Ranked variants of a minibinder against a Eubacteriales phosphoesterase

The target is a phosphoesterase from Eubacteriales: MKIALVSDTHGVCRKELFDHIKNCDYLIHTGDFDNERTYNRFLNCGIPMYAVRGNCDHGEWASYLHEFVSVPINGKLFYLVHNKADLPFDLTDADFIIFGHTHVFTHYDRYGKVFINPGSAGADRGDGKGIAILELTDNGYDVERILL

The starting binder is a 91-residue minibinder: LRDLQKLMKRAATAVEDLGPGATPAEYRQGIDDVAATFSPQSLRNAAEVARDPALVERFLERIRVHFSSDELYEAFVAAFLEFVRDRLLNQ

This is the structural model for those sequences.
């Protein structure tokens, strides 16, 4: 099972991004679409999307997004936030924590929980632009960063 | 319990964002800046819970997972306990 992880697009989403994710089973976007046009492009790209609201997401279209989402995918519990500050205090049940905000690709394991920030797909602030592909396997997972 | 947990979590995020290169004073300032965003009533509620050092210790242990490293966690713990003693309980 493959899950596309995208964040901080900031109104920039080129065809190349969608070519990389078109064969994924799910899309997770951790916020900062910046505008409705970009949000709709991801919503309508043909992949089921889970999304959270980022700090740059304003307007009626963004009012339907929550700041925190908990979702089971393939027997794993995913906690989704834009900013880690919005995580619940208790993370006991979480397997994966997907976040954004910093524009820095980040991947680490802490006490059996996997933390992933795909970095920024649209705004290079010194770490490049990219997305991540998370693959869930029978024995674990793999994370691949794709530079755009 | 909620006010102390919320204060602690936001303070933890501020320290995590500063990263491992900051000084103890900078970590403490980050915590003070977070506390300044809370209402006086919320700080009084947090202070009442913080009078129980065993409860504070339990919350600190549970927030460890939010840090990307034990180095940042330990820096946060030192600064947060100083904040509790100096500012939260002395209101």
């Amino acid at each position: 099972m493959k899950i596309a992880l995208v964040s901080d697009t900031h109104g920039v989403c080129r065809k190349e991004l969608f070519d990389h994710i078109k064969n994924c089973d799910y899309l997770i976007h951790t916020g900062d679409f910046d505008n409705e046009r970009t949000y709709n492009r991801f919503l309508n790209c043909g992949i089921p999307m889970y999304a959270v609201r980022g700090n740059c997401d304003h307007g009626e279209w963004a009012s339907y997004l929550h700041e925190f989402v908990s979702v089971p995918i393939n027997g794993k519990l995913f906690y989704l936030v834009h900013n880690k500050a919005d995580l619940p205090f208790d993370l006991t049940d979480a397997d994966f924590i997907i976040f954004g905000h910093t524009h820095v690709f980040t991947h680490y394991d802490r006490y059996g929980k996997v933390f992933i920030n795909p970095g920024s797909a649209g705004a290079d602030r010194g770490d490049g632009k990219g997305i991540a592909i998370l693959e869930l396997t029978d024995n674990g997972y793999d994370v691949e960063r794709i530079l755009l | 319990l909620r006010d102390l947990q919320k204060l602690m979590k936001r303070a933890a995020t501020a320290v995590e964002d500063l990263g491992p290169g900051a000084t103890p004073a900078e970590y403490r300032q980050g915590i003070d800046d977070v506390a300044a965003t809370f209402s006086p009533q919320s700080l009084r509620n947090a202070a009442e819970v913080a009078r129980d050092p065993a409860l504070v210790e339990r919350f600190l242990e549970r927030i460890r997972v939010h840090f990307s490293s034990d180095e940042l966690y330990e820096a946060f713990v030192a600064a947060f306990l100083e904040f509790v003693r100096d500012r939260l309980l002395n209101q």

All structures and effects on binding described here are computed predictions, not measurements.

The first design carries F59K, in binder helix 4. Grafting it onto the start, which is the running best, leaves the predicted grip on the target about the same. Lysine lies against target F89 as the phenylalanine does, suggesting that this contact does not need an aromatic ring.

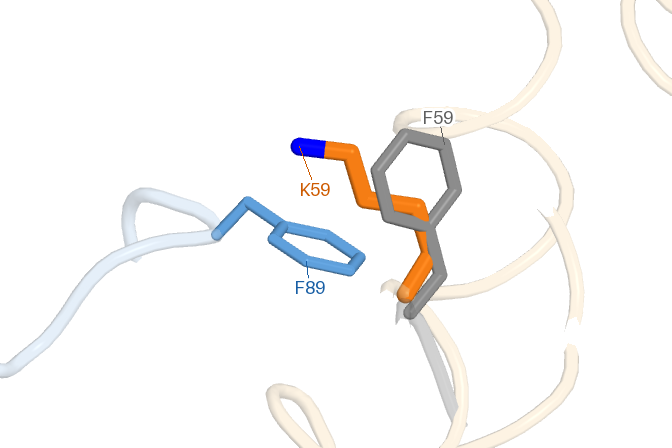
F59K beside target F89, with the old side chain in gray, the new one in orange and target residues in blue. Dashes in these pictures mark polar contacts in a single prediction; the text goes by what most predictions agree on, which may be fewer bonds.

Predicted affinity for the E16Q variant stays about the same. In binder helix 1, E16 forms a salt bridge with target K84, and glutamine replaces it with a hydrogen bond. A neutral polar partner seems adequate for this lysine, but the mutation is not kept.

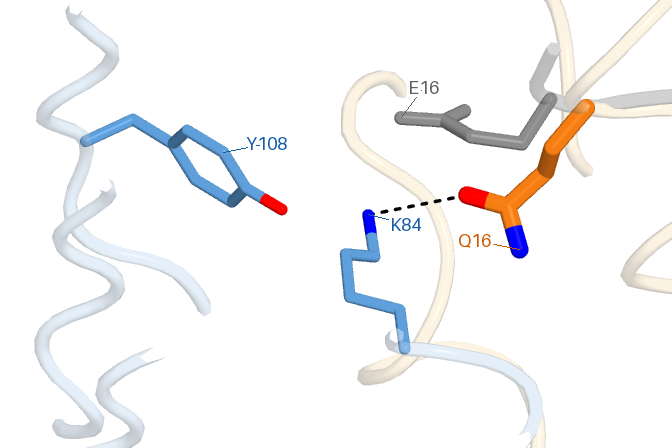
E16Q with target K84 and Y108.

The Q5Y variant is expected to bind far less strongly. Binder Q5, also in helix 1, rests against target F89, while the tyrosine variant yields no reliable model of the complex. The ring may be too bulky here, though there are no new contacts to confirm that.

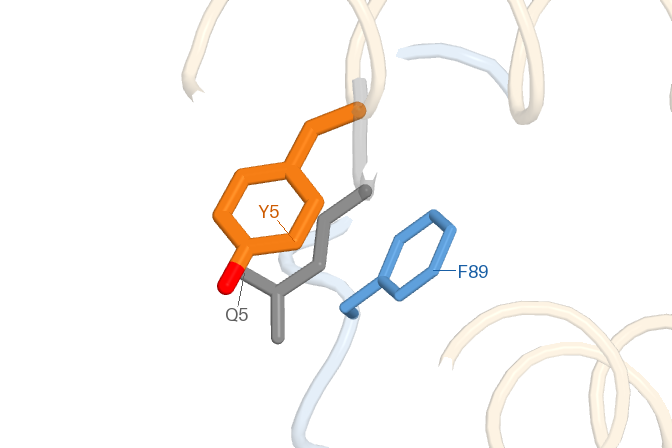
Q5Y with target F89.

Introducing K9G loosens the predicted grip. From helix 1, binder K9 hydrogen-bonds to the backbone of target A85 and L87 and lies along L87, P88 and F89. The glycine variant cannot be placed with confidence. Losing the side chain would remove those contacts, and glycine may also destabilize the helix.

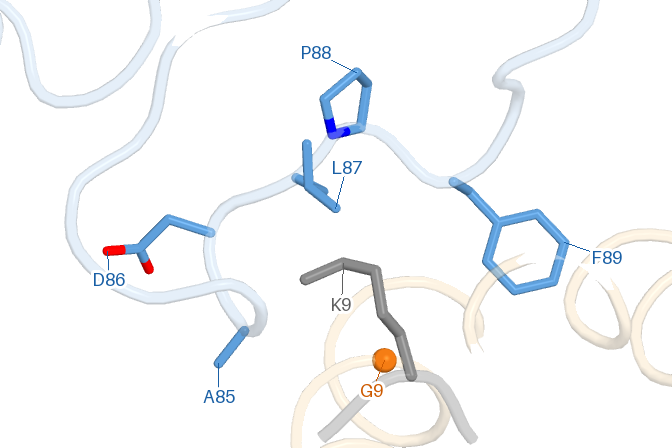
K9G with the target stretch from A85 to F89.

For S68A, predicted affinity is essentially unchanged. This binder loop residue touches target Y108 as either serine or alanine, so its hydroxyl appears dispensable. Binder H66 gains a backbone hydrogen bond to target K84 without evident benefit, and the start remains the running best.

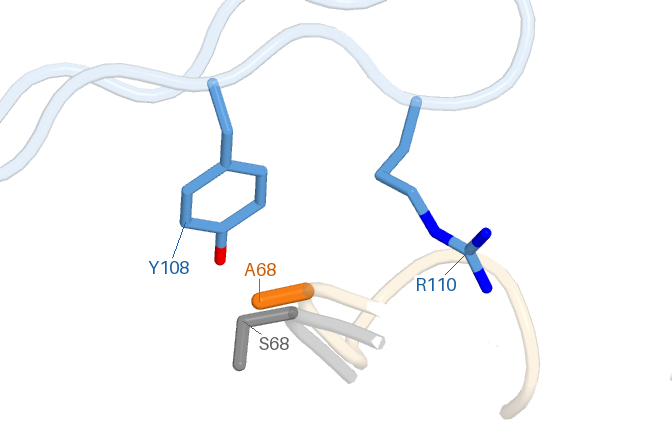
S68A with target Y108 and R110.

The Q5S variant is predicted to bind less strongly. Serine still reaches target F89, and binder H66 again bonds to target K84, but binder K9 no longer lies against target L87 and P88. The shorter side chain may support the packing of helix 1 less well.

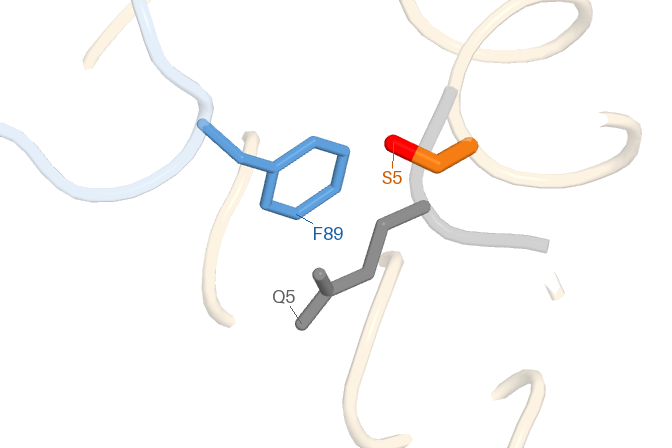
Q5S with target F89.

Grafting E16Q and F59R together onto the running best leaves its modelled grip about level. Binder Q16 hydrogen-bonds to target K84, and binder R59 keeps the contact with target F89. Binder K9 loses its bond to target A85 and its contact with P88, while the bond from binder H66 to target K84 appears again. Neither mutation is carried forward.

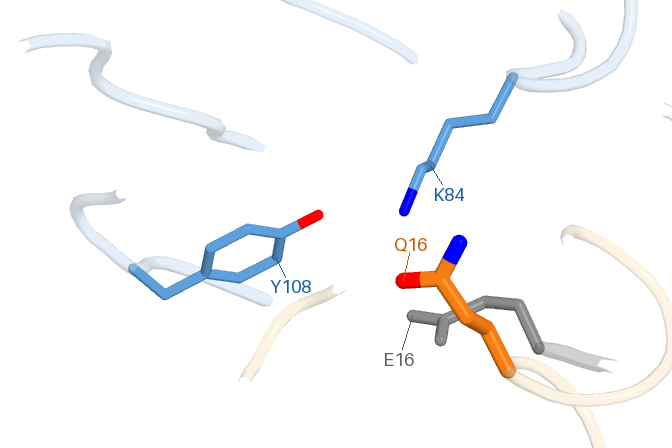
E16Q with target K84 and Y108.

With Q5V and S69W, predicted affinity goes down sharply. Beforehand, binder Q5 contacts target F89 and binder loop residue S69 only grazes target R110. Afterwards, the binder's placement is uncertain. A branched valine in the helix or a bulky tryptophan in the loop could be responsible, and this design does not separate them.

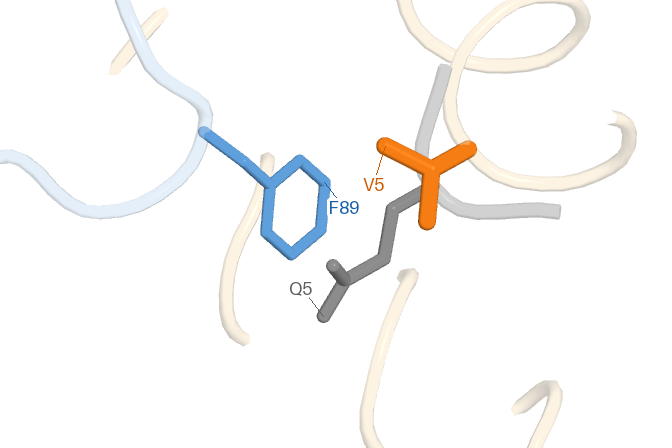
Q5V with target F89.

The variant with Q5E and T13A is expected to bind about as strongly as the start, which stays the running best. Both helix 1 positions keep their partners, E5 on target F89 and A13 on target A85, although binder K9 again gives up its A85 bond and P88 contact on the target. Glutamate may be tolerated because it closely matches glutamine in shape.

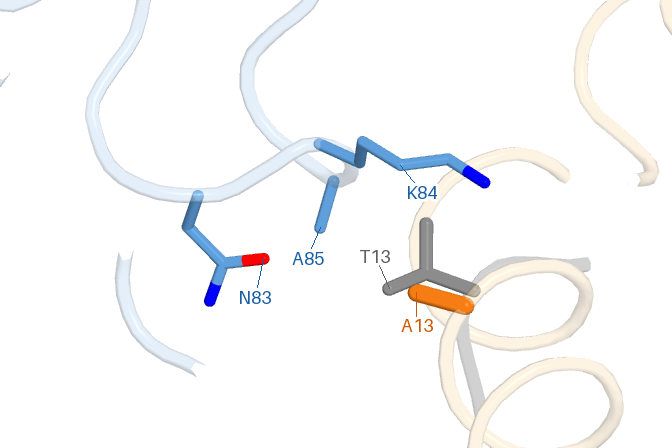
T13A with target N83, K84 and A85.

Placing H66L in binder helix 4 weakens the predicted hold. The histidine nestles among target L87, F89 and L91 and hydrogen-bonds to the F89 backbone. No trustworthy arrangement emerges for leucine, which could suit the hydrophobic surroundings but has no side-chain group to make that bond.

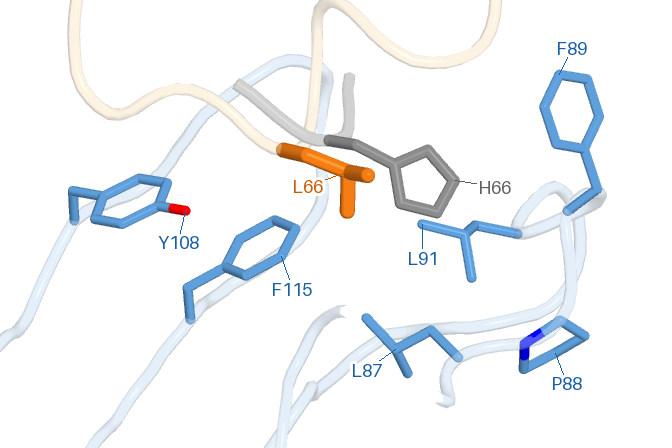
H66L with target L87, P88, F89, L91, Y108 and F115.

Predicted affinity for the design combining F59W and F67Y falls. In the running best, binder F59 meets target F89, and binder loop residue F67 bonds through its backbone to target R110. Both mutations enlarge an aromatic side chain, so crowding is plausible, but the modelled complex is too uncertain to show it and neither can be singled out.

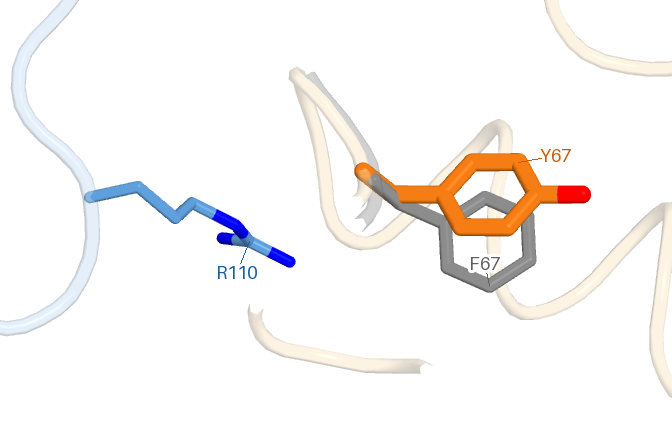
F67Y with target R110.

The variant with R62N and H66M is computed to bind less strongly. It has no dependable bound structure. Asparagine lacks the charge behind the salt bridge from R62, in binder helix 4, to target D90, and methionine cannot reproduce the histidine's bond to the target backbone. Either loss might contribute.

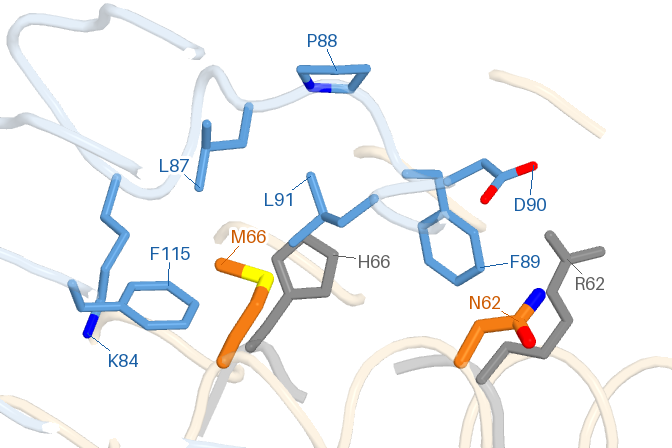
H66M and R62N with target residues including L87, F89, D90 and L91.

Adding K9F to the running best, still the start, loosens its predicted grip. Phenylalanine cannot make the lysine's hydrogen bonds to target A85 and L87, and its rigid ring may fit poorly against that stretch. Where the ring would sit is unresolved.

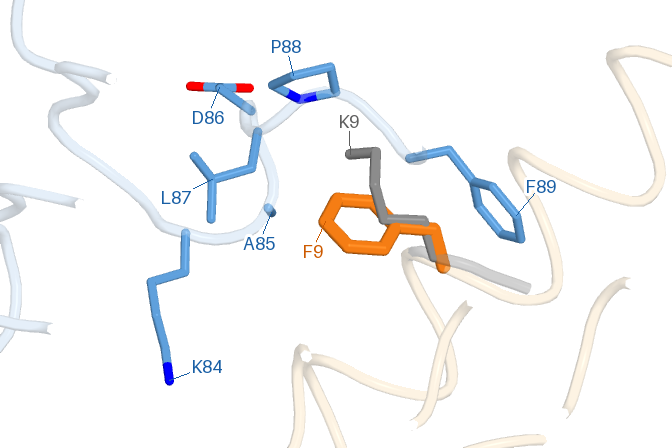
K9F with the target stretch from K84 to F89.

For E16D with F59L, predicted affinity goes up, and this design becomes the running best. Aspartate keeps the salt bridge to target K84, and leucine keeps the contact with target F89. Binder K9 loses its bond to target A85 and its contact with P88. The smaller side chains may let the helices settle more comfortably, but the contacts do not explain the gain, and the credit belongs to the pair.

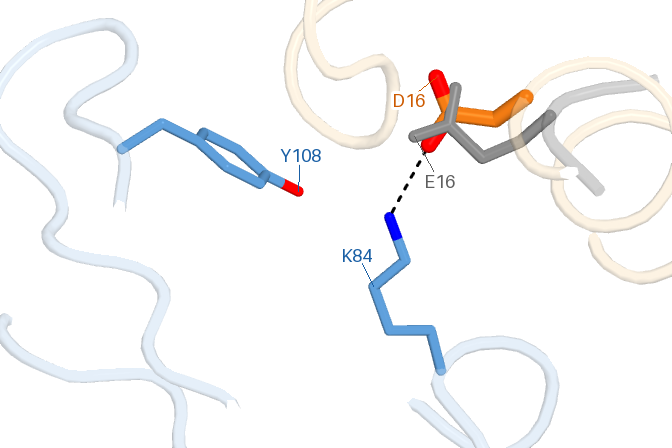
E16D with target K84 and Y108.

The F67L variant of that design is predicted to bind far more strongly, and the mutation is carried forward. Binder residue 67 keeps its backbone hydrogen bond to target R110, and binder S69 adds a backbone bond to the same arginine. Since these contacts run through the main chain, leucine may act indirectly, letting the loop take a shape that better suits R110.

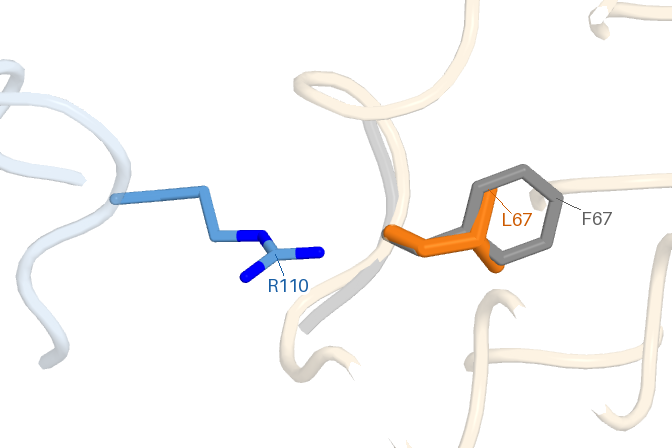
F67L with target R110.

Grafting K9V onto the running best improves its predicted grip, so valine is kept. The lysine's remaining hydrogen bond, to the backbone of target L87, disappears, while valine sits against target A85 as well as F89. Binder R10 now touches target A85 and forms a salt bridge with target D86, and binder T13 reaches target K84. Binder D70 loses a hydrogen bond to target Y111. A compact hydrophobic side chain may let helix 1 lie closer, offering packing that glycine lacks without the bulk of phenylalanine, although those two are tested only on the starting sequence.

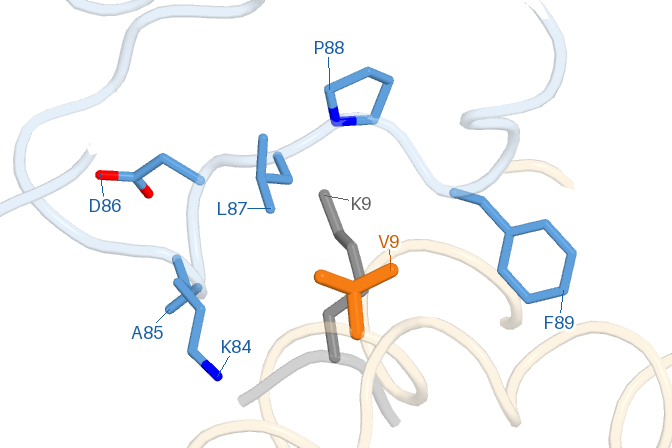
K9V with the target stretch from K84 to F89.

Predicted affinity for the H66W variant drops steeply, and it is not kept. Tryptophan touches target K84 and P88 in addition to L87, F89 and L91, and makes backbone hydrogen bonds to target K84 and Y108. However, the histidine's bonds to the backbone of target P88 and F89 are gone. Binder M8 also leaves target F89 and binder V65 leaves target L91, though binder R62 gains a salt bridge with target D90. The larger ring seems to win its contacts at the expense of a closer fit.

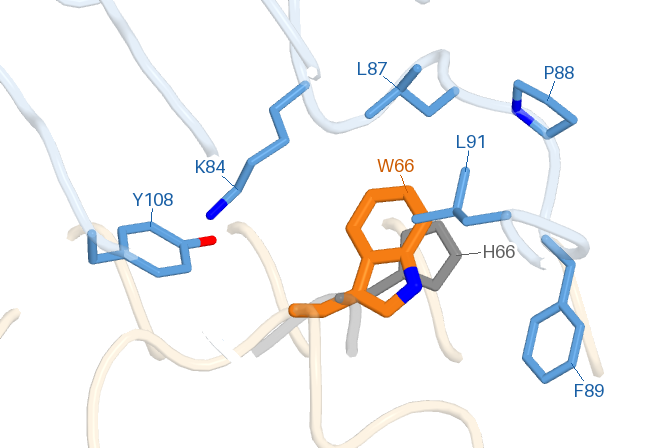
H66W with target K84, L87, P88, F89, L91 and Y108.

The best design overall carries K9V, E16D, F59L and F67L, and is predicted to bind far more strongly than the start: LRDLQKLMVRAATAVDDLGPGATPAEYRQGIDDVAATFSPQSLRNAAEVARDPALVERLLERIRVHLSSDELYEAFVAAFLEFVRDRLLNQ

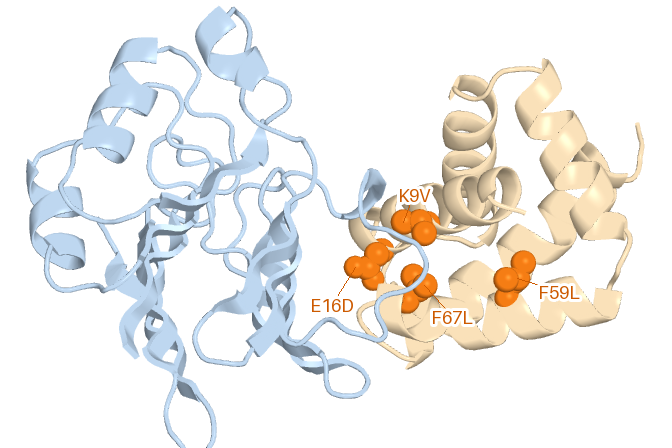
The whole final complex, with the target in pale blue, the binder in pale orange and the side chains that differ from the start as orange spheres.

The predictions favor a binder that surrounds target F89 from two helices. In the confidently modelled final complex, binder Q5, M8 and V9 do this from helix 1, and L59, R62, I63 and H66 from helix 4. Histidine is preferred at 66, apparently because it combines packing with hydrogen bonds to the target backbone. Position 5 suits glutamine or the similarly shaped glutamate, and position 9 does best with a compact valine in the final setting. Position 59 accepts several side chains with a substantial hydrocarbon portion.

Around that center, the predictions favor a polar partner for target K84 at binder position 16, with aspartate doing best when paired with L59, and binder R10 facing target D86. Binder V65 covers target L91 and F115. Target R110 is held by the backbones of binder R64 and L67 and by a salt bridge from binder D70, and leucine at 67 gives the largest predicted gain. The changes to avoid are tyrosine or serine at 5, glycine or phenylalanine at 9, and leucine or tryptophan at 66. The pairs Q5V with S69W, F59W with F67Y, and R62N with H66M are also disfavored, though their individual effects remain unknown.